The target was bacterial hypoxanthine phosphoribosyltransferase.

Target sequence: MVPERIELRGRAFRLFVRRDEIAERVRALAEQLRHDYAGTEPVCLIVLKGAFVFAADLLRQLPLACTIETIRARSYGAAMVSSGTVHIEAPALELRGRDVLLIEDIVDTGLTLQELVRFLEAQQPASLRIVTLLAKPAAHHLGLPLAYIGLQIPPVFVVGYGMDYAEAGRNLPDIYAAEPIAEGQSGL

Starting minibinder: MLTPEELEAFARLYYKEYIEPKGFASEQMLKIFLEMVKKEPEKYEKFFKANAPELFKKFLKKLQ

Predicted complex (target, then binder):
């Protein structure tokens, strides 16, 4: 039985997207990617930590020769907005001339992702495209290469399927939306 | 400041304009979105003005 409501770190959440719906969207994305990348060997670059669940399910459905790599990008200071500095943790990557597929869990404003894209483009790949499970409408404002979107969602804060609230909820198989609290709060 | 009914009408328009065209609409997603808007009307009105200004202006013109 899938709980309609859960609590994480003292905050209430409502069932938002069920696992069977997620699986359907992942299957559709995999089919599209298999078609578009046929005959190529992309570098599939997973943005940790949030995308690890989505990437595992997606990549297991891609019968393509591909290289799997990971990357992590953070803004400095959780309270700071747009310091202009993003800390990127990645292995030594050889991306020049490669087809790069960046795998994300969700894109909201895309500000941190924009810095990651700039970092990757500086390495002169043959192509760079993003597949994301979720996108909010603001994700389309920065001209990011969001070539593949699993599901467009309204501006609500979500957890589950790799996404967290204070490091809780990443292993939930369904996606939950945060209920409001009395004070101002993030999630838009 | 929109009335609760006007704010809900705009939220439905926002959803139709920005969410539904991506092909997969969920009754649950819409339901949750409208509930969040109803519970935090000032937050969402501010958000709509900032993030969908042209759609918001068009909507206001229809209200006179």
């Amino acid at each position: 039985m899938v709980p309609e409501r859960i609590e994480l770190r003292g905050r209430a959440f409502r069932l938002f997207v069920r696992r069977d719906e997620i699986a359907e969207r992942v299957r559709a994305l995999a089919e599209q990617l298999r078609h578009d990348y046929a005959g190529t060997e992309p570098v599939c670059l997973i943005v940790l930590k949030g995308a690890f669940v989505f990437a595992a399910d997606l990549l297991r459905q891609l019968p393509l020769a591909c290289t799997i790599e990971t990357i992590r990008a953070r803004s400095y200071g959780a309270a700071m907005v747009s310091s202009g500095t993003v800390h990127i943790e990645a292995p030594a990557l050889e991306l020049r001339g490669r087809d790069v597929l960046l795998i994300e869990d969700i894109v909201d404003t895309g500000l941190t992702l924009q810095e990651l894209v700039r970092f990757l483009e500086a390495q002169q790949p043959a192509s760079l495209r993003i597949v994301t499970l979720l996108a909010k409408p603001a994700a389309h404002h920065l001209g990011l290469p969001l070539a593949y979107i699993g599901l467009q969602i309204p501006p609500v804060f979500v957890v589950g399927y790799g996404m967290d609230y204070a490091e809780a909820g990443r292993n939930l198989p369904d996606i939950y939306a945060a209920e409001p609290i009395a004070e101002g709060q993030s999630g838009l | 400041m929109l009335t609760p009914e006007e704010l809900e009408a705009f939220a439905r328009l926002y959803y139709k304009e920005y969410i539904e065209p991506k092909g997969f609409a969920s009754e649950q997603m819409l339901k949750i979105f409208l509930e969040m808007v109803k519970k935090e009307p000032e937050k969402y009105e501010k958000f709509f003005k900032a993030n969908a200004p042209e759609l918001f202006k068009k909507f206001l013109k229809k209200l006179q």

All structures and binding effects were computed, not measured.

The first variant was Lys22→Tyr + Lys31→Trp + Ile32→Glu. Binder Lys22 had rested on target Gln152, Lys31 near the like-charged target Arg14, and Ile32 on target Arg14 and Phe16. With these mutations, the binder ranked far below the starting design in predicted binding. No reliable pose emerged, perhaps because glutamate put a charge against the target's Phe16 ring.

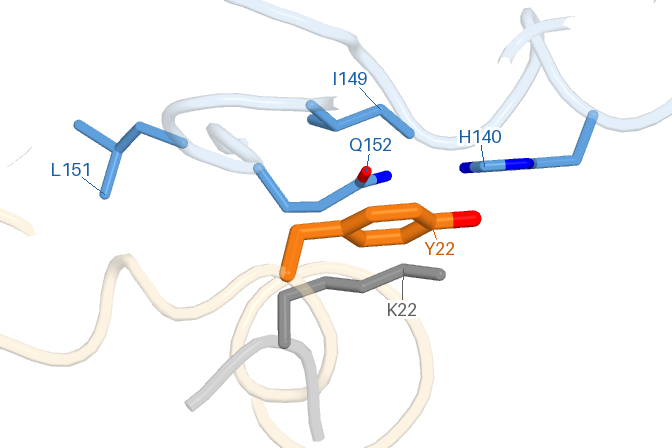
Lys22→Tyr overlaid on the earlier pose near target Gln152, with the old side chain gray, the new one orange and target residues blue. The close-ups each come from a single predicted structure, whose polar contacts are dashed; the description keeps to bonds found in a majority of the models.

Next came Lys22→Tyr + Phe47→Tyr + Asn51→Tyr. Binder Lys22 had touched target Gln152, Phe47 had covered target Pro155 and Leu188, and Asn51 had grazed target His141. Introducing the tyrosines increased predicted affinity, and this variant became the current lead. Tyr22 and Tyr47 kept the old packing, Tyr47 added a hydrogen bond to target Asp108, and Tyr51 spread over target Thr109, Ala138 and His141. The wider footprint probably helped, though no mutation was tested alone.

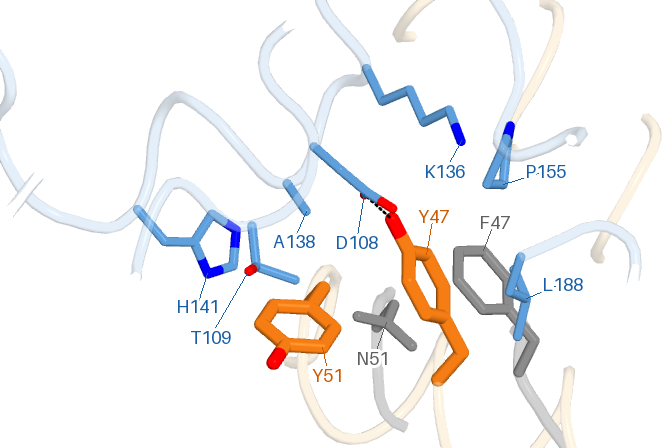
Phe47→Tyr + Asn51→Tyr near target Asp108, Thr109, Ala138 and His141.

Glu35→Met + Glu40→Asp + Tyr44→Glu followed. Binder Glu35 had formed a salt bridge with target Arg14, while Glu40 and Tyr44 had hydrogen-bonded to the target backbone at Gly187 and Pro155, respectively. The set amounted to a large downgrade in predicted binding. The binder could not be placed confidently, plausibly because both the salt bridge and the Tyr44 ring were gone.

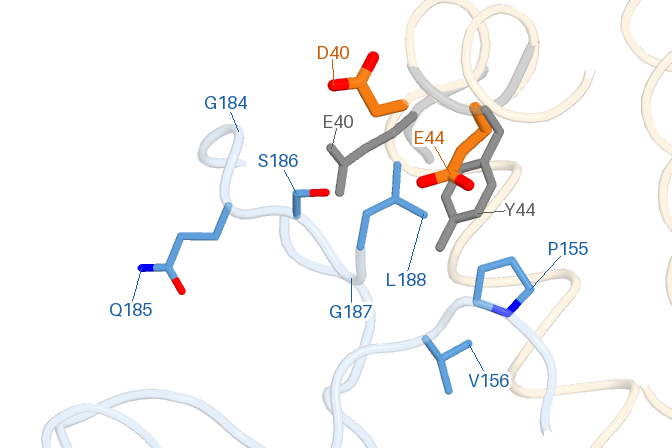
Tyr44→Glu + Glu40→Asp overlaid on the earlier pose near target Pro155, Gly187 and Leu188.

Tyr18→Asp + Glu40→Lys + Tyr44→Asn altered residues lying against target Pro137, Ser186 and Pro155, respectively. With them, the binder was predicted to rank below the current lead. Asp18 retained its predecessor's contacts and Lys40 shifted to target Ile181 and Glu183, but Asn44 held nothing steadily. Asparagine was probably too short to replace tyrosine there.

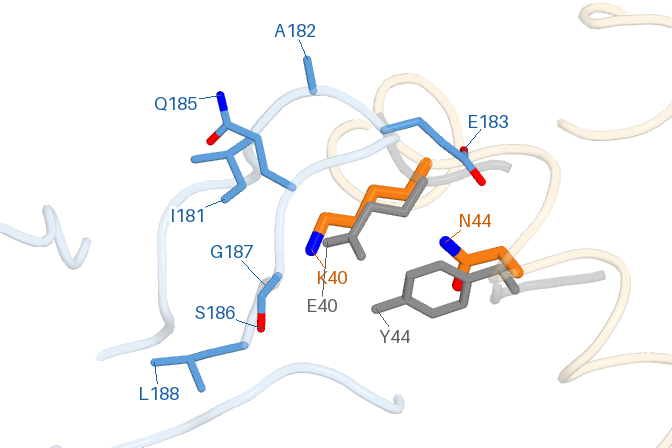
Glu40→Lys + Tyr44→Asn near target Ile181, Glu183 and Leu188.

In Tyr14→Glu + Ile19→Val + Met29→Ala + Tyr44→His, every original residue had packed against target Pro137, Pro154 or Pro155. Introducing the set sharply decreased predicted affinity. The pose was uncertain, and the smaller or more polar side chains may have covered those nonpolar proline rings poorly.

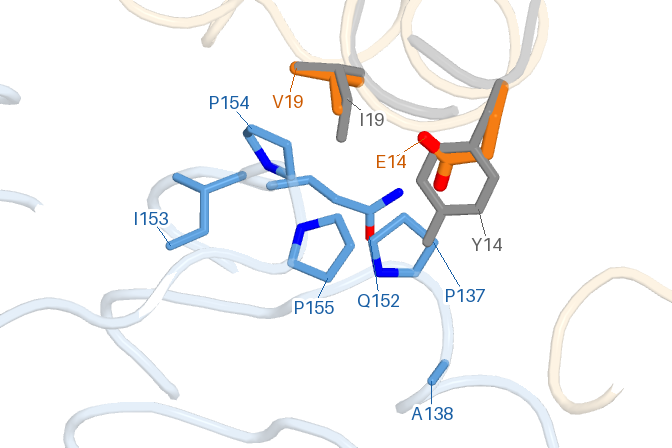
Ile19→Val + Tyr14→Glu overlaid on the earlier pose near target Pro137, Pro154 and Pro155.

The next variant was Ile19→Tyr + Phe24→Trp + Met36→Gln. Binder Ile19 had nestled among target Pro137 and Gln152 through Pro154, Phe24 against target Val17, Glu21 and Leu151, and Met36 on target Pro180. This was a major downgrade to modelled binding. No dependable pose resulted, possibly because the larger rings crowded the interface.

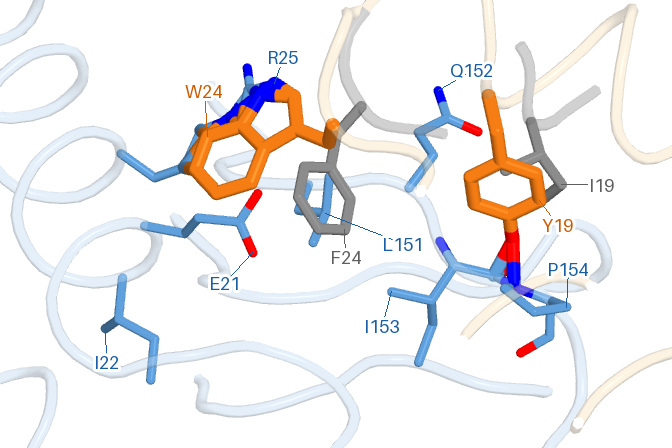
Ile19→Tyr + Phe24→Trp near target Glu21, Leu151 and Ile153.

Tyr15→Glu + Ile19→Lys + Tyr44→Asp changed residues that together covered target Pro154 and Pro155. With these mutations, predicted binding fell far below that of the current lead. The complex had no convincing arrangement, consistent with the cost of burying charges against a nonpolar surface.

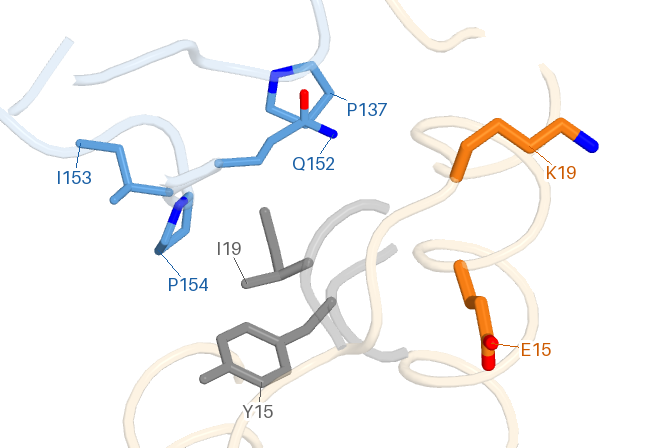
Ile19→Lys + Tyr15→Glu overlaid on the earlier pose near target Ile153 and Pro154.

Tyr15→Phe + Lys39→Glu + Phe56→Tyr came next. Binder Tyr15 had touched target Pro154, Lys39 had met target Pro180 and the Ile181 backbone, and Phe56 had no stable partner. Introducing the trio raised predicted affinity, making it the current lead. Phe15 and Glu39 kept the proline packing, the Ile181 hydrogen bond disappeared, and Tyr56 stayed off the target. Binder Gln28 regained a hydrogen bond to the target's Leu15 backbone, but the contacts did not clearly explain the gain.

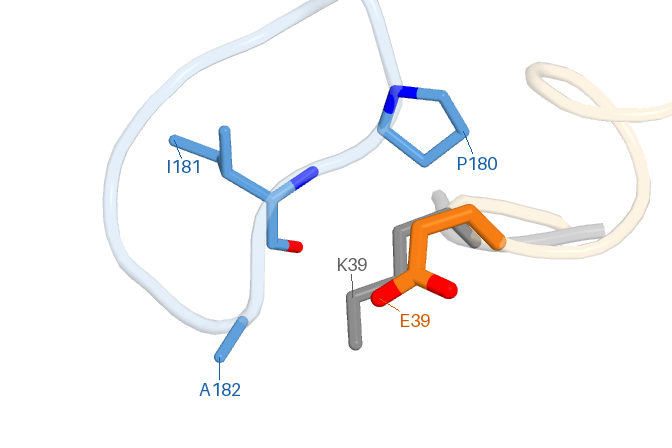
Lys39→Glu near target Pro180 and Ile181.

Tyr18→Trp + Glu35→Asp + Tyr44→Asp replaced partners of target Pro137, Arg14 and Pro155, respectively. It was a steep downgrade in expected binding. No trustworthy pose was found. The short aspartates may have weakened the salt bridge and left the target proline uncovered.

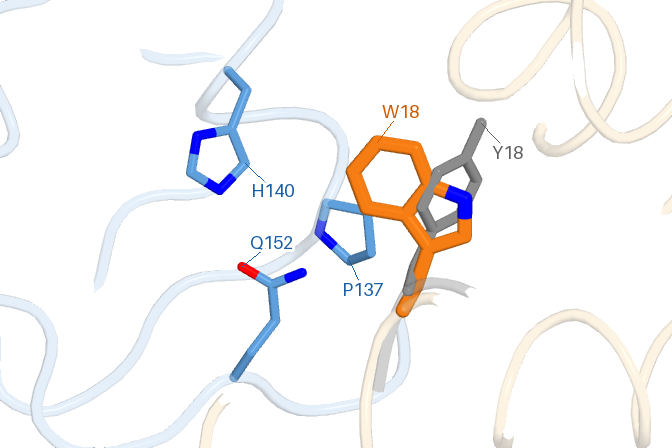
Tyr18→Trp near target Pro137, His140 and Gln152.

Ile19→Val + Glu35→Phe + Glu40→Asp involved residues contacting target Pro137, Arg14 and Gly187, in that order. So mutated, the binder was predicted to rank far below the current lead. Val19 kept target Ile153 and Pro154 but lost Pro137 and Gln152, Phe35 traded the salt bridge for target Pro180, and Asp40 disengaged. Shorter reach and the missing charge pair probably both contributed.

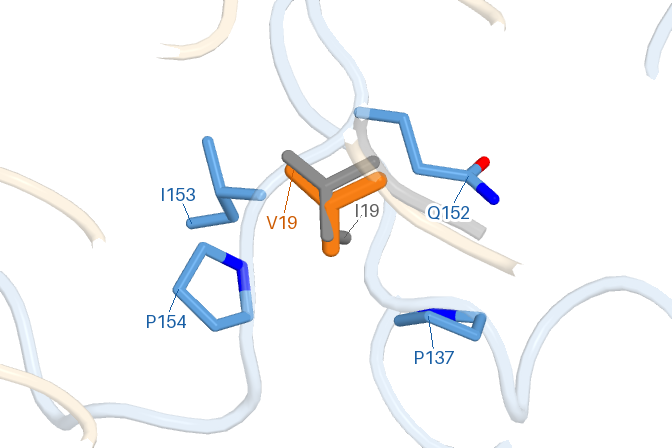
Ile19→Val among target Pro137, Gln152, Ile153 and Pro154.

Before Tyr14→Phe + Gln28→Trp + Glu39→Leu, binder Tyr14 had spanned target Pro137 and Pro155, Gln28 had bonded to the target's Leu15 backbone, and Glu39 had touched target Pro180. Introducing these mutations greatly reduced computed affinity. Those contacts survived, and Trp28 added target Phe16. However, binder Ile32 lost target Arg14 and Ala177, and binder Tyr44 lost target Leu188, suggesting a shift in the wider fit.

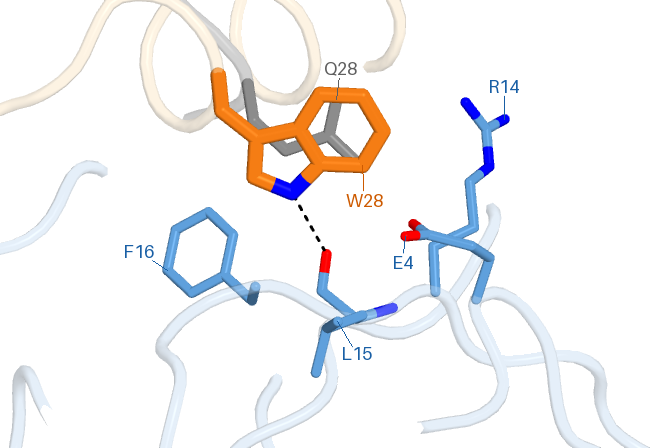
Gln28→Trp near target Arg14, Leu15 and Phe16.

Tyr22→Ile + Gln28→Met + Glu39→Asp changed the hydrogen-bond partners of target Gln152 and Leu15, along with a neighbor of target Pro180. The prediction was a large downgrade to binding. Ile22 and Asp39 still packed, but Met28 only brushed the target and both hydrogen bonds vanished. The nonpolar replacements probably suited these polar contacts poorly.

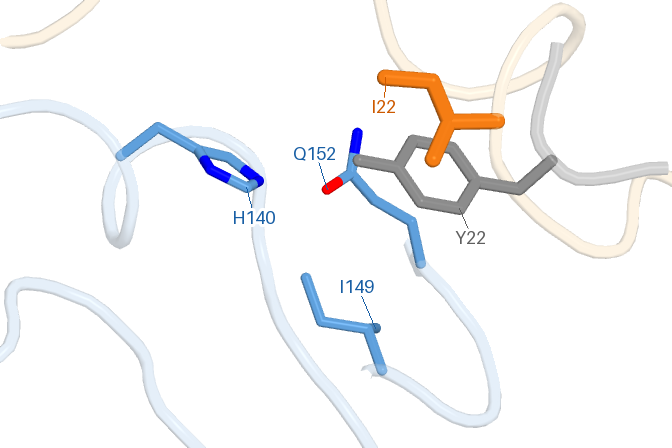
Tyr22→Ile near target His140 and Gln152.

In Ile32→Tyr + Glu40→Gly + Tyr51→Lys, the isoleucine had touched target Arg14, Phe16 and Ala177, the glutamate target Ser186 and Gly187, and the tyrosine target Thr109, Ala138 and His141. With this set, the binder ranked far beneath the current lead in predicted affinity. Tyr32 lost target Ala177, Gly40 made no lasting contact, and Lys51 lacked the backbone hydrogen bond to target His141. These scattered losses likely added up.

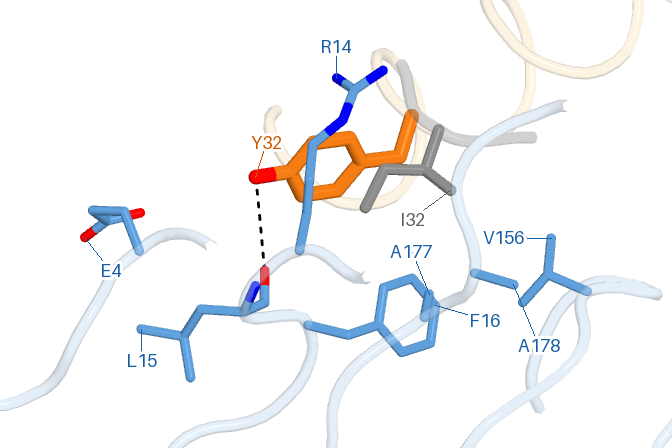
Ile32→Tyr near target Arg14, Phe16 and Ala177.

Tyr22→Pro + Met29→Ile + Met36→Glu + Tyr51→Asn exchanged residues packed against target Gln152, Phe16, Pro180 and Ala138, respectively. Introducing them cut predicted affinity severely. The pose was unresolved. Proline may have disturbed the binder's first helix, and Glu36 may have repelled target Glu179, which the methionine had also touched.

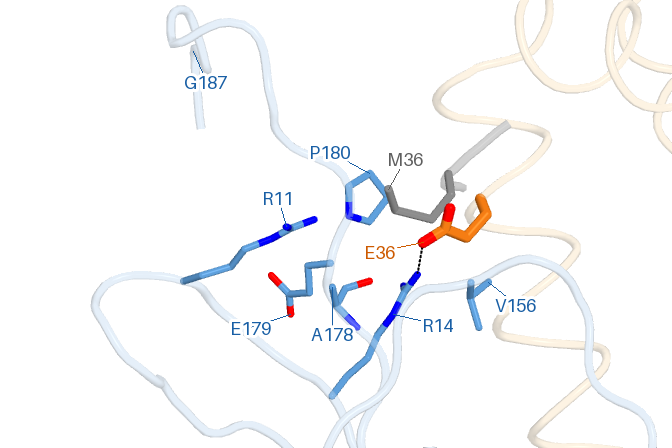
Met36→Glu near target Glu179 and Pro180.

Phe24→Tyr + Met36→Ile + Ala50→Lys + Pro53→Lys followed. Binder Phe24 had lain on target Arg25 and Leu151, and Met36 on target Glu179 and Pro180; Ala50 had no steady partner, and Pro53 had skimmed target His141. The combination was an upgrade to predicted binding and became the current lead. Tyr24 hydrogen-bonded to target Arg25, Ile36 packed against target Val156 and Pro180, and neither lysine engaged. The new contacts plausibly outweighed losses that included binder Tyr47's bond to target Asp108.

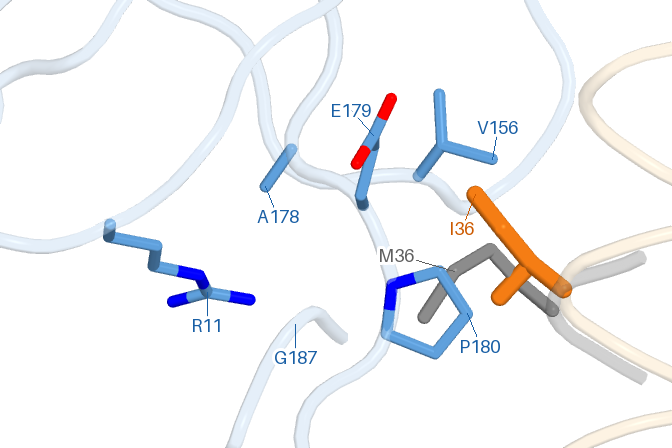
Met36→Ile near target Val156 and Pro180.

Phe15→Ala + Tyr18→Trp + Ile32→Ser + Glu35→Val altered partners of target Pro154, Pro137, Phe16 and Arg14, respectively. With these, the binder was expected to rank far below the current lead. Trp18 kept its contacts and Ser32 bonded to the target's Leu15 backbone, but Ala15 left target Pro154, Ser32 left target Phe16, and Val35 could form no salt bridge. New hydrogen bonds apparently did not repay those losses.

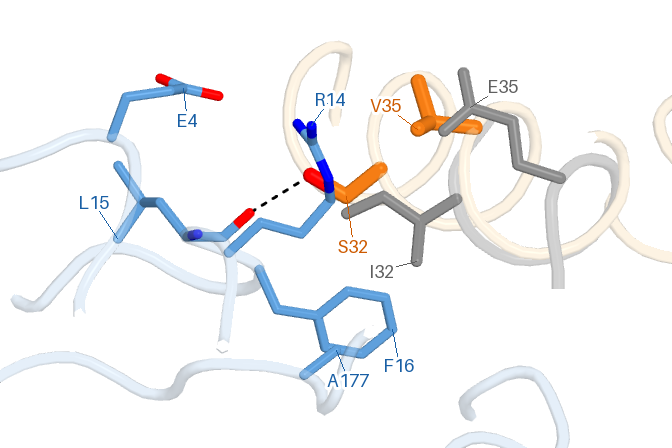
Ile32→Ser + Glu35→Val near target Arg14, Leu15 and Phe16.

Phe15→Tyr + Gln28→Arg + Ile32→Tyr replaced residues meeting target Pro154, Leu15 and Phe16, in turn. Introducing them decreased predicted affinity. Tyr32 packed more broadly and hydrogen-bonded to the target's Ala178 backbone, but Tyr15 scarcely reached target Pro154. Arg28 lost the backbone bond and approached target Arg18, so charge repulsion may have helped offset the extra packing.

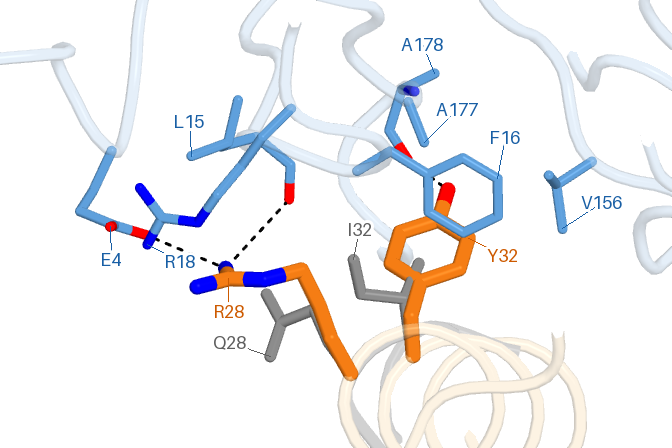
Ile32→Tyr + Gln28→Arg near target Phe16, Arg18 and Ala178.

In Phe15→Glu + Met29→Ile + Phe33→Trp + Glu40→Ala, both phenylalanines had touched target Pro154, the methionine had met target Phe16, and the glutamate had made only glancing contact. This was a large downgrade to computed binding. Ile29 and Trp33 gained contacts, but Glu15 and Ala40 held none, and binder Ile19 lost target Pro137 and Ile153. The bulkier tryptophan may have displaced it.

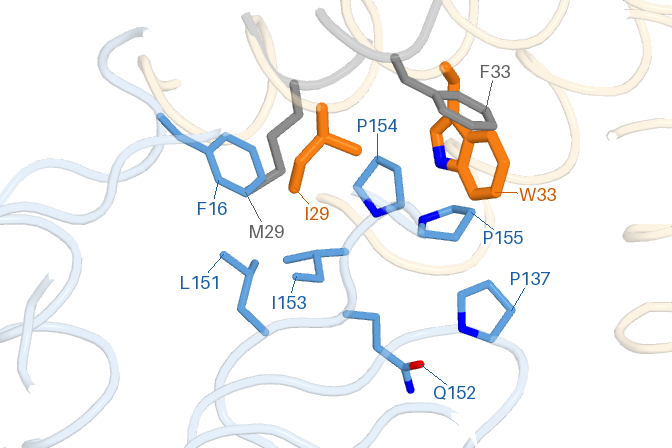
Met29→Ile + Phe33→Trp near target Phe16, Pro137 and Pro154.

The best design, predicted to bind far better than the start, combined Lys22→Tyr + Phe47→Tyr + Asn51→Tyr, then Tyr15→Phe + Lys39→Glu + Phe56→Tyr, then Phe24→Tyr + Met36→Ile + Ala50→Lys + Pro53→Lys. Its interface was modelled with confidence.

Final sequence: MLTPEELEAFARLYFKEYIEPYGYASEQMLKIFLEIVKEEPEKYEKYFKKYAKELYKKFLKKLQ

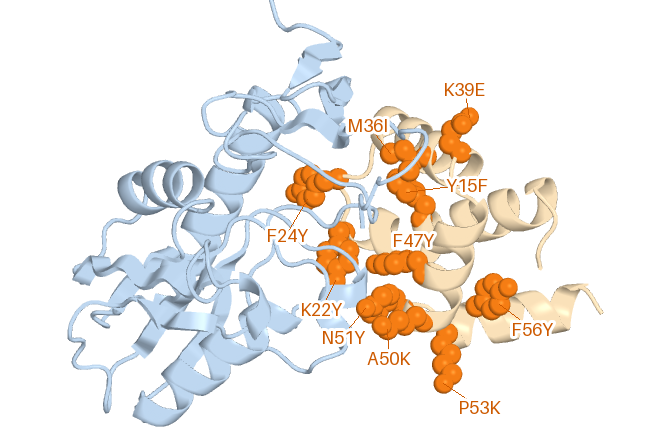
The final complex, with the target pale blue, the binder pale orange and side chains differing from the start as orange spheres.

Although mutations were only tested in groups, the predictions favored nonpolar cover for target Pro137, Pro154 and Pro155, supplied by binder Ile19 and aromatic rings at 14, 15, 18, 33, 44 and 47. They also favored hydrophobic binder residues at 29 and 32 against target Phe16, and at 36 against target Val156 and Pro180. Around that core, they preferred binder Glu35 for target Arg14, Gln28 for the target's Leu15 backbone, and tyrosines at 22, 24 and 51 for target His140, Arg25 and His141. They disfavored every variant that replaced binder Ile19, Glu35 or Tyr44, as well as those that put charges in the nonpolar core or a positive side chain beside target Arg18.